Mutating a minibinder against a YtxH domain-containing protein

The target, a YtxH domain-containing protein from Methylobacterium: MNQNNEPPLDELTRLHAKTVAIGIVLGALIGRLAEESPEIREDVQQDVARILATMPAESPSEELVTAEVKRAAQILTSVSNA

The starting minibinder: SEELLREMIDYLREMVDLGERFLRAVFDIIREVERRYGPNTAAGRREIVRLVRRLIRERRDDIRRYARAAFEYVRVLRRQ

Predicted starting complex, target first:
């Protein structure tokens, strides 16, 4: 990771771009795997739900993050296969 | 402030590190299965699914750390 001497706003932008790239690649991978094993979509949604259940939302901020993670898991598991 | 910006960067770094580690593990699985089964076979794809599901179970703590870092990142954002 290129961290030294990088302006902080440029580093933040780069890190956001990386999180977007990870999400896109994961969504594409889930979509391809679902062609062979469609149940993986539901399995991933259940795994996310189990993880979220161990992290109860104790503030409005955590409620927001929880809702967006759940929404993202639904979106990522619905990506069309190529 | 510069302090808040540093906190945001630190949480994002952790998220990216964990996400990239997970992706590398998934791609390592794919490469190994393709070596054993040949590229783009139905049997290979079924094995990839099995191994990825196992990977998710083995990495539950890393996945929780990712979600926790995301929680903290949003908390920092809301402090502004």
């Amino acid at each position: 990771m290129n961290q030294n001497n990088e302006p902080p706003l440029d580093e933040l932008t780069r890190l956001h771009a990386k999180t977007v790239a990870i999400g896109i690649v994961l969504g594409a991978l889930i979509g391809r795997l679902a062609e062979e094993s469609p149940e993986i979509r539901e399995d991933v949604q259940q795994d996310v739900a189990r993880i979220l259940a161990t992290m109860p939302a104790e503030s409005p901020s955590e409620e927001l993050v929880t809702a967006e993670v759940k929404r993202a898991a639904q979106i990522l598991t619905s990506v069309s296969n190529a | 402030s510069e302090e808040l910006l540093r906190e945001m960067i630190d949480y994002l770094r952790e998220m990216v590190d964990l996400g990239e580690r997970f992706l590398r593990a998934v791609f390592d699985i794919i490469r190994e299965v393709e070596r054993r089964y040949g590229p783009n076979t139905a049997a290979g794809r079924r094995e990839i699914v099995r191994l990825v599901r196992r990977l998710i179970r083995e990495r539950r703590d890393d996945i929780r750390r990712y979600a926790r870092a995301a929680f903290e990142y949003v908390r920092v954002l809301r402090r502004q």

Every structure and binding outcome here is a prediction from modeling, not a measurement.

1. Mutating the binder's glycine 19 to alanine and valine 49 to isoleucine lowered computed binding. In the first helix, Ala19 rested against target Ile22, which glycine had only grazed. In the second, Ile49 kept target Leu33 and traded Ser37 for Ile40. The binder's Phe22 and Leu23 each lost a hydrophobic contact, so the added bulk may have unsettled nearby packing. The starting design remained the running best.

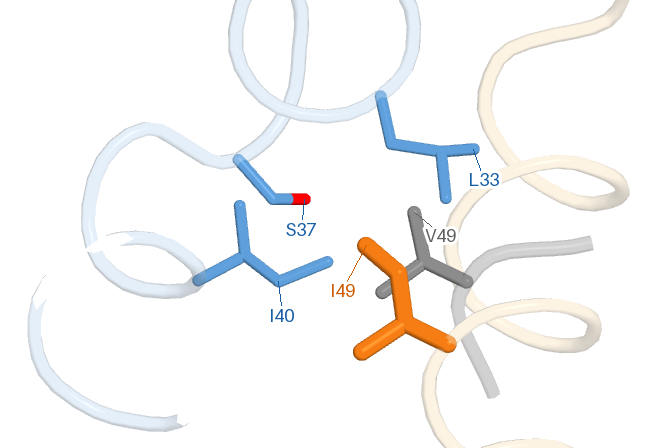
Valine 49 to isoleucine beside target Leu33, Ser37 and Ile40, with the old side chain gray, the new one orange and target residues blue. Only one of the repeated predictions is pictured each time, with dashes for its possible hydrogen bonds; a bond that most other predictions lack is treated as absent in the text.

2. With alanine 67 to leucine and valine 74 to leucine, both in the second helix, the design matched the running best in silico. Ala67 had touched only target Met55, whereas leucine also reached Ile51, Leu52 and Val69. Position 74 stayed on target Val65. A salt bridge to target Lys18 and a hydrogen bond to Ser61 disappeared, perhaps canceling the extra packing. Neither mutation was kept.

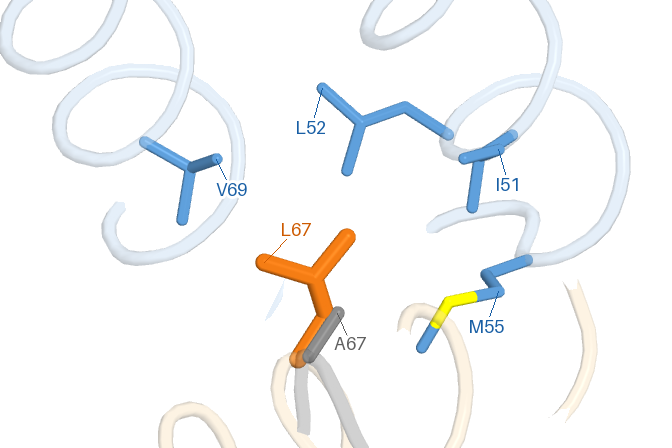
Alanine 67 to leucine among target Ile51, Leu52, Met55 and Val69.

3. Methionine 8 to arginine, with arginine 78 to glutamate, gave a better predicted binder. Arg8 lay against target Leu12, as methionine had. Near the binder's C-terminus, Arg78 had hydrogen-bonded to target Ser61; glutamate bonded to both its side chain and its backbone and nestled against it. A carboxylate accepts hydrogen bonds well from hydroxyls and backbone amides, which may explain the gain, although Arg8 could have contributed. This became the running best.

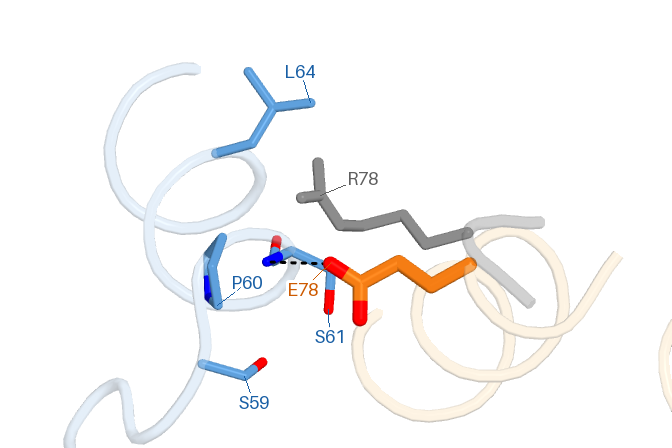
Arginine 78 to glutamate near target Ser59, Pro60, Ser61 and Leu64.

4. The next design carried leucine 12 to glutamate and tyrosine 73 to phenylalanine, and computed binding stayed about level. The binder's Leu12, in the first helix, had covered target Leu15, His16 and Thr19. Glutamate touched target Leu12 and Leu15 and hydrogen-bonded to Thr19. Phe73, lacking tyrosine's hydroxyl, lost both the hydrogen bond and the packing with target His16. One polar contact may have replaced another, and the running best stood.

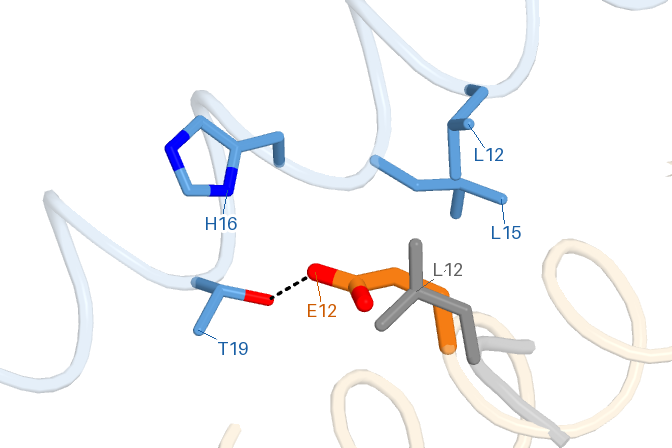
Binder leucine 12 to glutamate, facing target Leu12, Leu15, His16 and Thr19.

5. Leucine 12 to proline and glutamate 20 to aspartate were predicted to impair binding. Pro12 retained only target Leu15, and the binder's Leu5 and Arg8 lost their contacts, as might happen if proline distorted the helix. Aspartate, one carbon shorter than glutamate, lost the salt bridge to target Lys18 and hardly reached Ile22. Both mutations were dropped.

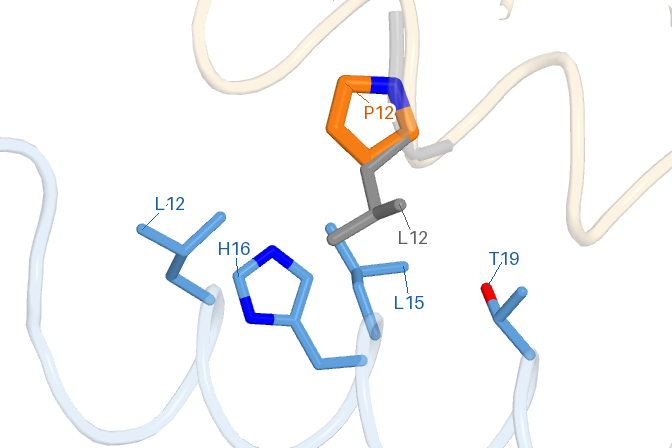
Binder leucine 12 to proline, with target Leu12, Leu15, His16 and Thr19.

6. A design combining glutamate 20 to isoleucine with phenylalanine 22 to leucine underperformed badly in silico. Isoleucine could not pair with target Lys18 and only brushed Ile22. The smaller Leu22 no longer held target Leu26, where the aromatic ring had rested. The first helix thus lost a charged and a hydrophobic contact together, which a new salt bridge from the binder's Arg75 to target Glu58 apparently could not offset. The pair was discarded.

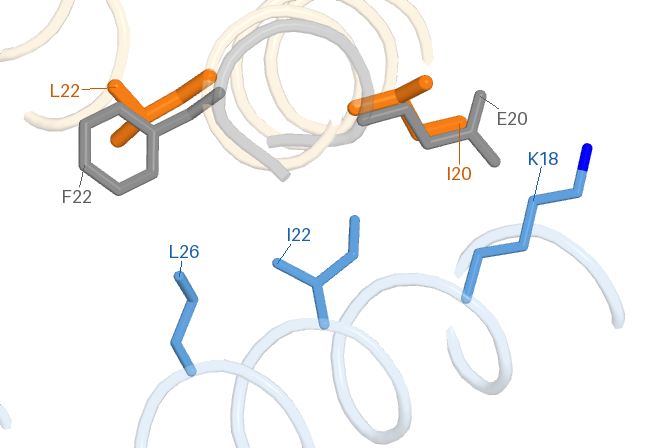
Glutamate 20 to isoleucine and phenylalanine 22 to leucine, opposite target Lys18, Ile22 and Leu26.

7. After leucine 12 to tyrosine and arginine 60 to alanine, computed binding fell sharply. Tyrosine kept all of leucine's partners and added target Leu12. In the second helix, Arg60 had formed a salt bridge with target Asp47, despite lying near the positive Arg50; alanine made no lasting contact. The missing bridge is a plausible cause, though the bulky tyrosine may also have mattered. The running best was unchanged.

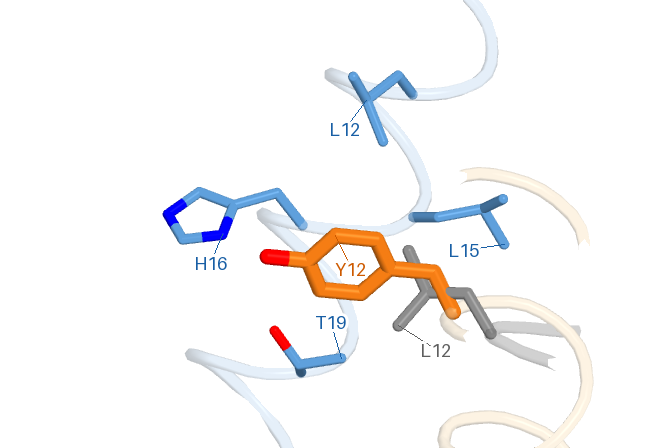
Binder leucine 12 to tyrosine against target Leu12, Leu15, His16 and Thr19.

8. Arginine 53 to lysine and glutamate 78 to tyrosine made little difference to predicted binding. Arg53, in the second helix, had bridged to target Glu39 and Asp43, while lysine kept Glu39 and the packing on Ile40. Tyr78 gave up the hydrogen bonds to target Ser61 and leaned on Val65. New hydrophobic contacts, including the binder's Phe71 with target Val69, may have compensated. Neither mutation was carried forward.

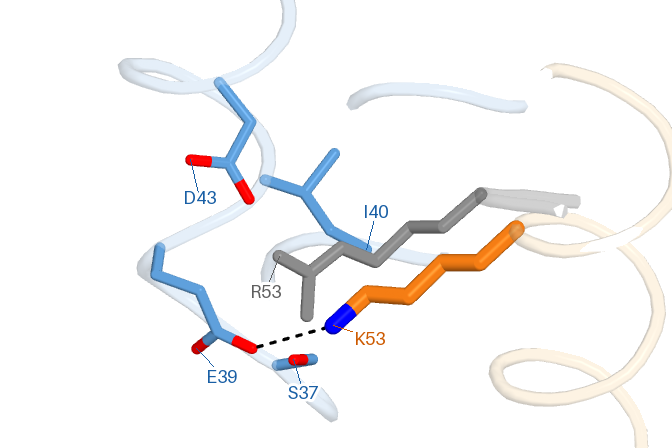
Arginine 53 to lysine near target Ser37, Glu39, Ile40 and Asp43.

9. Pairing leucine 12 to methionine with glycine 19 to asparagine produced a much poorer predicted binder. Met12 held target Leu15 and His16 but lost Thr19. Asn19 pressed against target Ile22, while the binder's Glu20 lost its contact there. As with alanine in design 1, a side chain at position 19 may have crowded a close approach between helices, this time also putting a polar amide against a hydrophobic surface. Neither design tested that position alone, and this one was also set aside.

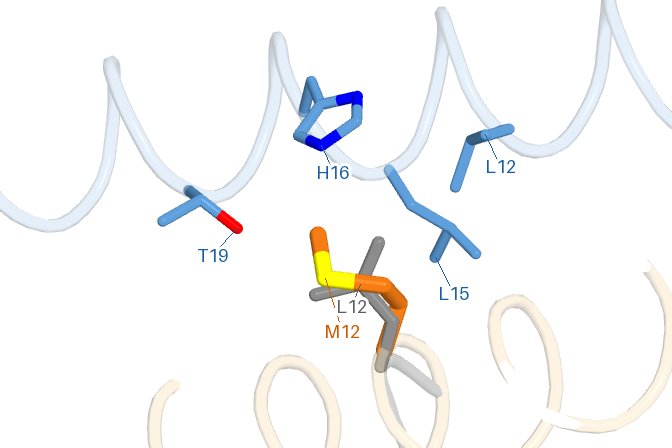
Binder leucine 12 to methionine beside target Leu12, Leu15, His16 and Thr19.

10. With isoleucine 9 to tryptophan and arginine 45 to asparagine, the design fell far behind the running best in silico. Ile9 had fitted against target Pro8, Glu11 and Leu12, and Arg45 had formed a salt bridge with target Glu36. The mutant could not be placed reliably on the target, so its contacts are unknown. An oversized ring, a lost charge or both could be responsible. Neither mutation was kept.

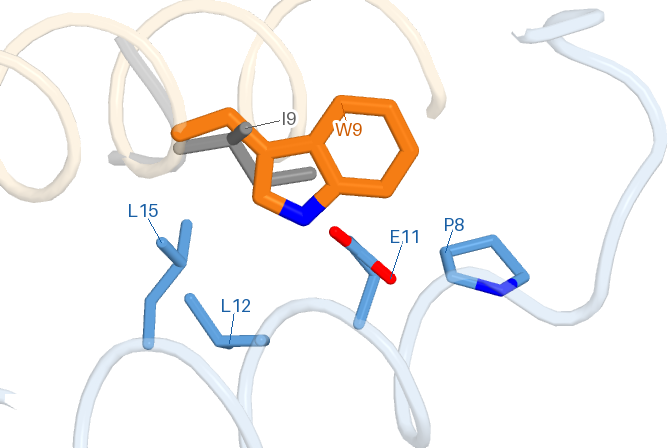
Isoleucine 9 to tryptophan, shown with target Pro8, Glu11, Leu12 and Leu15.

11. Computed binding under arginine 8 to isoleucine and glutamate 34 to isoleucine went down. Arg8 had lain along target Leu12, which the shorter, branched isoleucine scarcely reached. Position 34, in the first helix, had no stable target contact in either form. Farther away, the binder's Arg64 lost its hydrogen bond to target Thr54. Greater hydrophobicity at these positions apparently offered nothing, and the running best stayed.

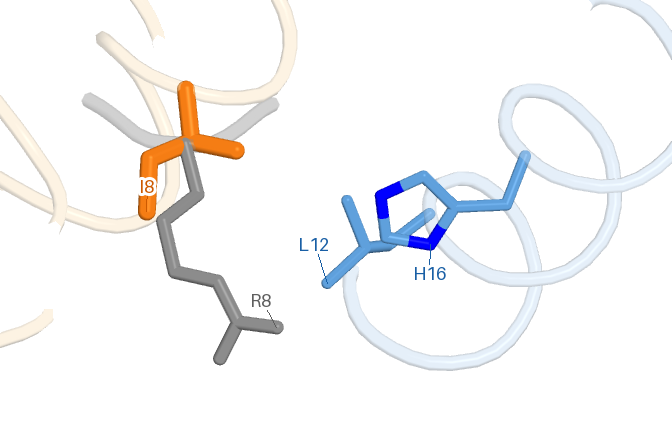
Arginine 8 to isoleucine near target Leu12 and His16.

12. The design with isoleucine 63 to leucine and glutamate 72 to arginine, both in the second helix, outperformed the running best in silico. Leu63 sat on target Ile51 just as isoleucine had, and position 72 stayed clear of the target. The binder's Ile56 gained target Ile40, while its Arg64 lost the bond to target Thr54. These contacts do not clearly explain the gain. Leucine's greater helix propensity, or added positive charge near an acidic target, might have helped. Both mutations were carried forward.

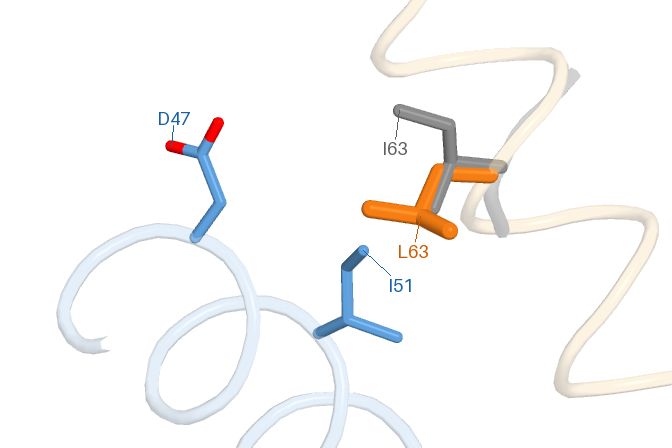
Isoleucine 63 to leucine beside target Asp47 and Ile51.

13. Tyrosine 11 to lysine, together with glutamate 34 to isoleucine, left computed binding essentially unchanged. Neither first-helix position engaged the target before or after, and contacts elsewhere showed a mix of gains and losses. That Ile34 was tolerated here suggests Ile8 was the likelier liability in design 11. The running best was retained.

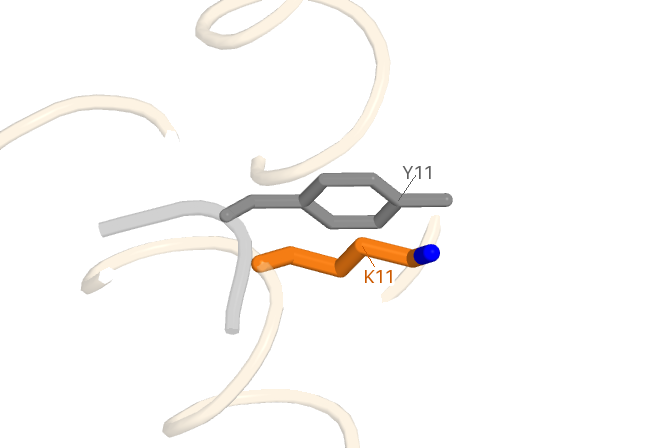
Tyrosine 11 to lysine, with no target residue close enough to draw.

14. Arginine 60 to alanine and glutamate 78 to arginine were predicted to impair binding severely. Ala60 again forfeited the salt bridge to target Asp47. Arg78 kept a hydrogen bond to target Ser61 but lost those glutamate had made to its backbone and to Ser59. Both designs containing Ala60 dropped steeply, which points to the importance of Arg60, although each carried a second mutation. This pair was dropped too.

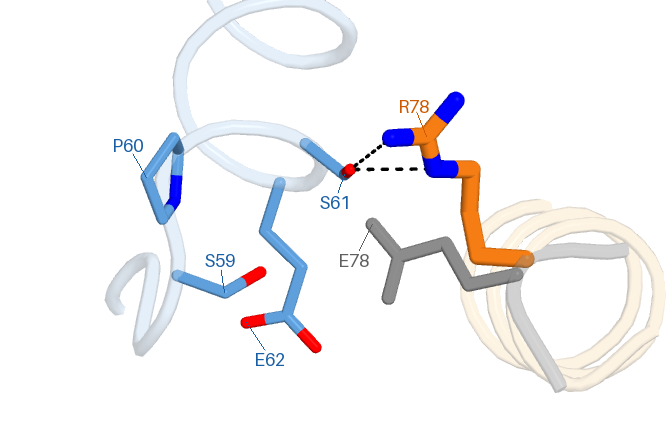
Glutamate 78 to arginine at target Ser59, Pro60, Ser61 and Glu62.

15. When leucine 12 to lysine was combined with alanine 67 to isoleucine, computed binding went up. Lys12 kept target Leu15 and His16 and added Leu12; lysine's long carbon chain can pack while its charged tip stays in water. Ile67 extended alanine's contact with target Met55 to Ile51 and Val69, and the binder's Arg64 regained its bond to target Thr54. Filling that hydrophobic patch may have helped, but leucine also filled it in design 2 without a net gain, so shape or the accompanying mutation presumably mattered. This became the running best.

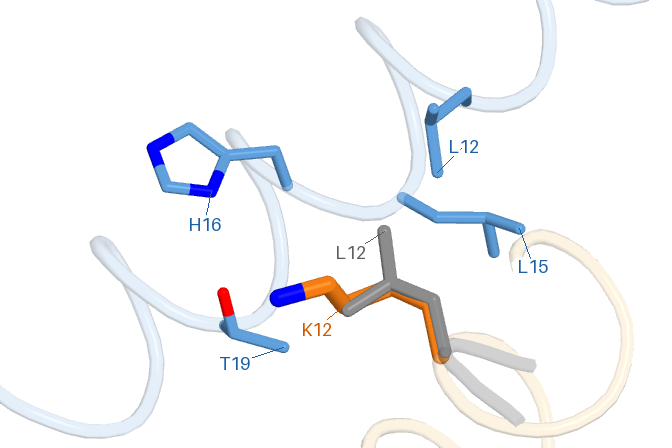
Binder leucine 12 to lysine along target Leu12, Leu15, His16 and Thr19.

16. Arginine 8 to glutamate and glutamate 78 to aspartate yielded a poorer predicted binder. Glu8 touched target Leu12, which arginine by now only skimmed, but brought negative charge toward an acidic stretch of the target. Asp78 still hydrogen-bonded to target Ser59 and Ser61 but lost the backbone bond and the packing with Ser61. Either the charge reversal or the shorter reach could explain the decline. The running best stood.

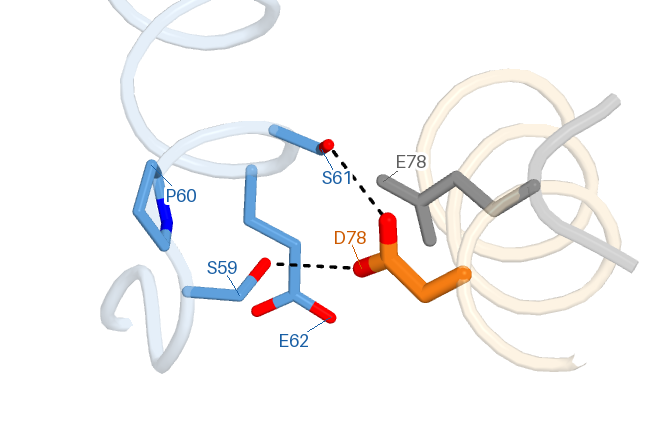
Glutamate 78 to aspartate near target Ser59, Pro60, Ser61 and Glu62.

17. A design with alanine 42 to glycine and valine 49 to alanine performed on a par with the running best in silico. Position 42, in the second helix, had no persistent target contact either way. Ala49 kept target Glu36 but let go of Leu33 and Ser37, suggesting that valine's contacts there contributed little. Neither mutation was adopted.

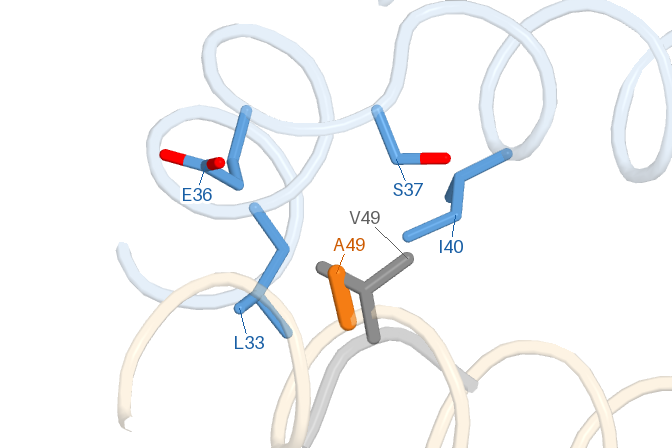
Valine 49 to alanine opposite target Leu33, Glu36, Ser37 and Ile40.

18. Valine 16 to isoleucine and phenylalanine 71 to leucine sent computed binding steeply down. Ile16 kept target Leu15 and Lys18 and added Ile22, but the binder's Leu5, Lys12 and Phe27 each lost a contact. In the second helix, Phe71 had spanned target Leu52, Met55, Glu62 and Val65, and leucine fell short of Leu52. Crowding along the first helix or an underfilled pocket at the second could be the cause. Both mutations were discarded.

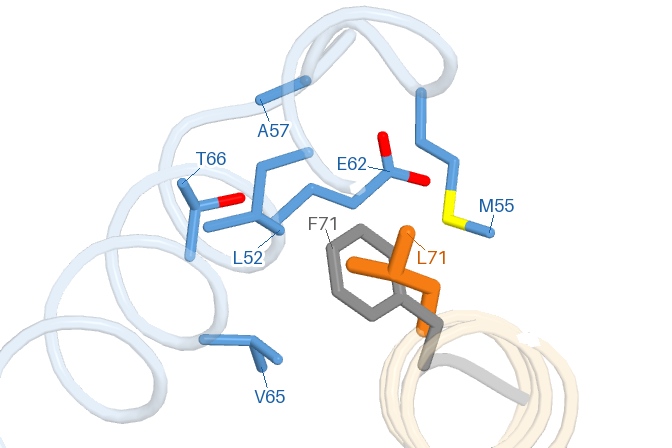
Phenylalanine 71 to leucine among target Leu52, Met55, Ala57, Glu62, Val65 and Thr66.

Design 15 was the best overall, a far better predicted binder than the start, with a confidently modeled interface. It carried Arg8, Lys12, Leu63, Ile67, Arg72 and Glu78.

Its sequence: SEELLRERIDYKREMVDLGERFLRAVFDIIREVERRYGPNTAAGRREIVRLVRRLIRERRDDLRRYIRAAFRYVRVLERQ

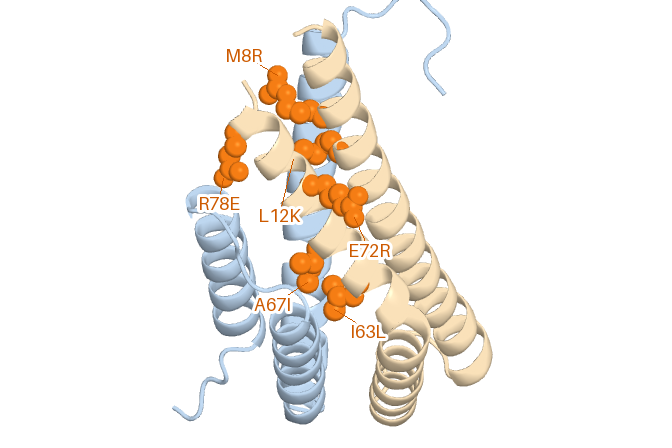
The final complex, with the target pale blue, the binder pale orange and side chains that differ from the start shown as orange spheres.

Because mutations came in pairs, preferences at single positions remain inferences. Along the binder's first helix, the predictions favor hydrophobic residues of matching size: Leu5, Ile9 and Val16 against the target's Pro8 to Lys18 stretch, and Phe22, Leu23 and Phe27 over target Val25, Leu26 and Leu29. They also favor arginine at 8, lysine at 12, glycine at 19 and a glutamate at 20 to reach target Lys18.

On the second helix, the predictions favor arginines at 45, 53 and especially 60, facing target Glu36, Asp43 and Asp47, with lysine tolerated at 53. Leu63, Ile67 and aromatic Phe71 cover the hydrophobic patch of target Ile51, Leu52, Met55, Val65 and Val69. Glutamate at 78 suits target Ser59 and Ser61, though tyrosine was tolerated.

The changes to avoid, on these predictions, are proline in the first helix, extra bulk at 9, 16 or 19, smaller replacements for Phe22 and Phe71, shortening Glu20 or Glu78, and removing the charge at 45 or 60.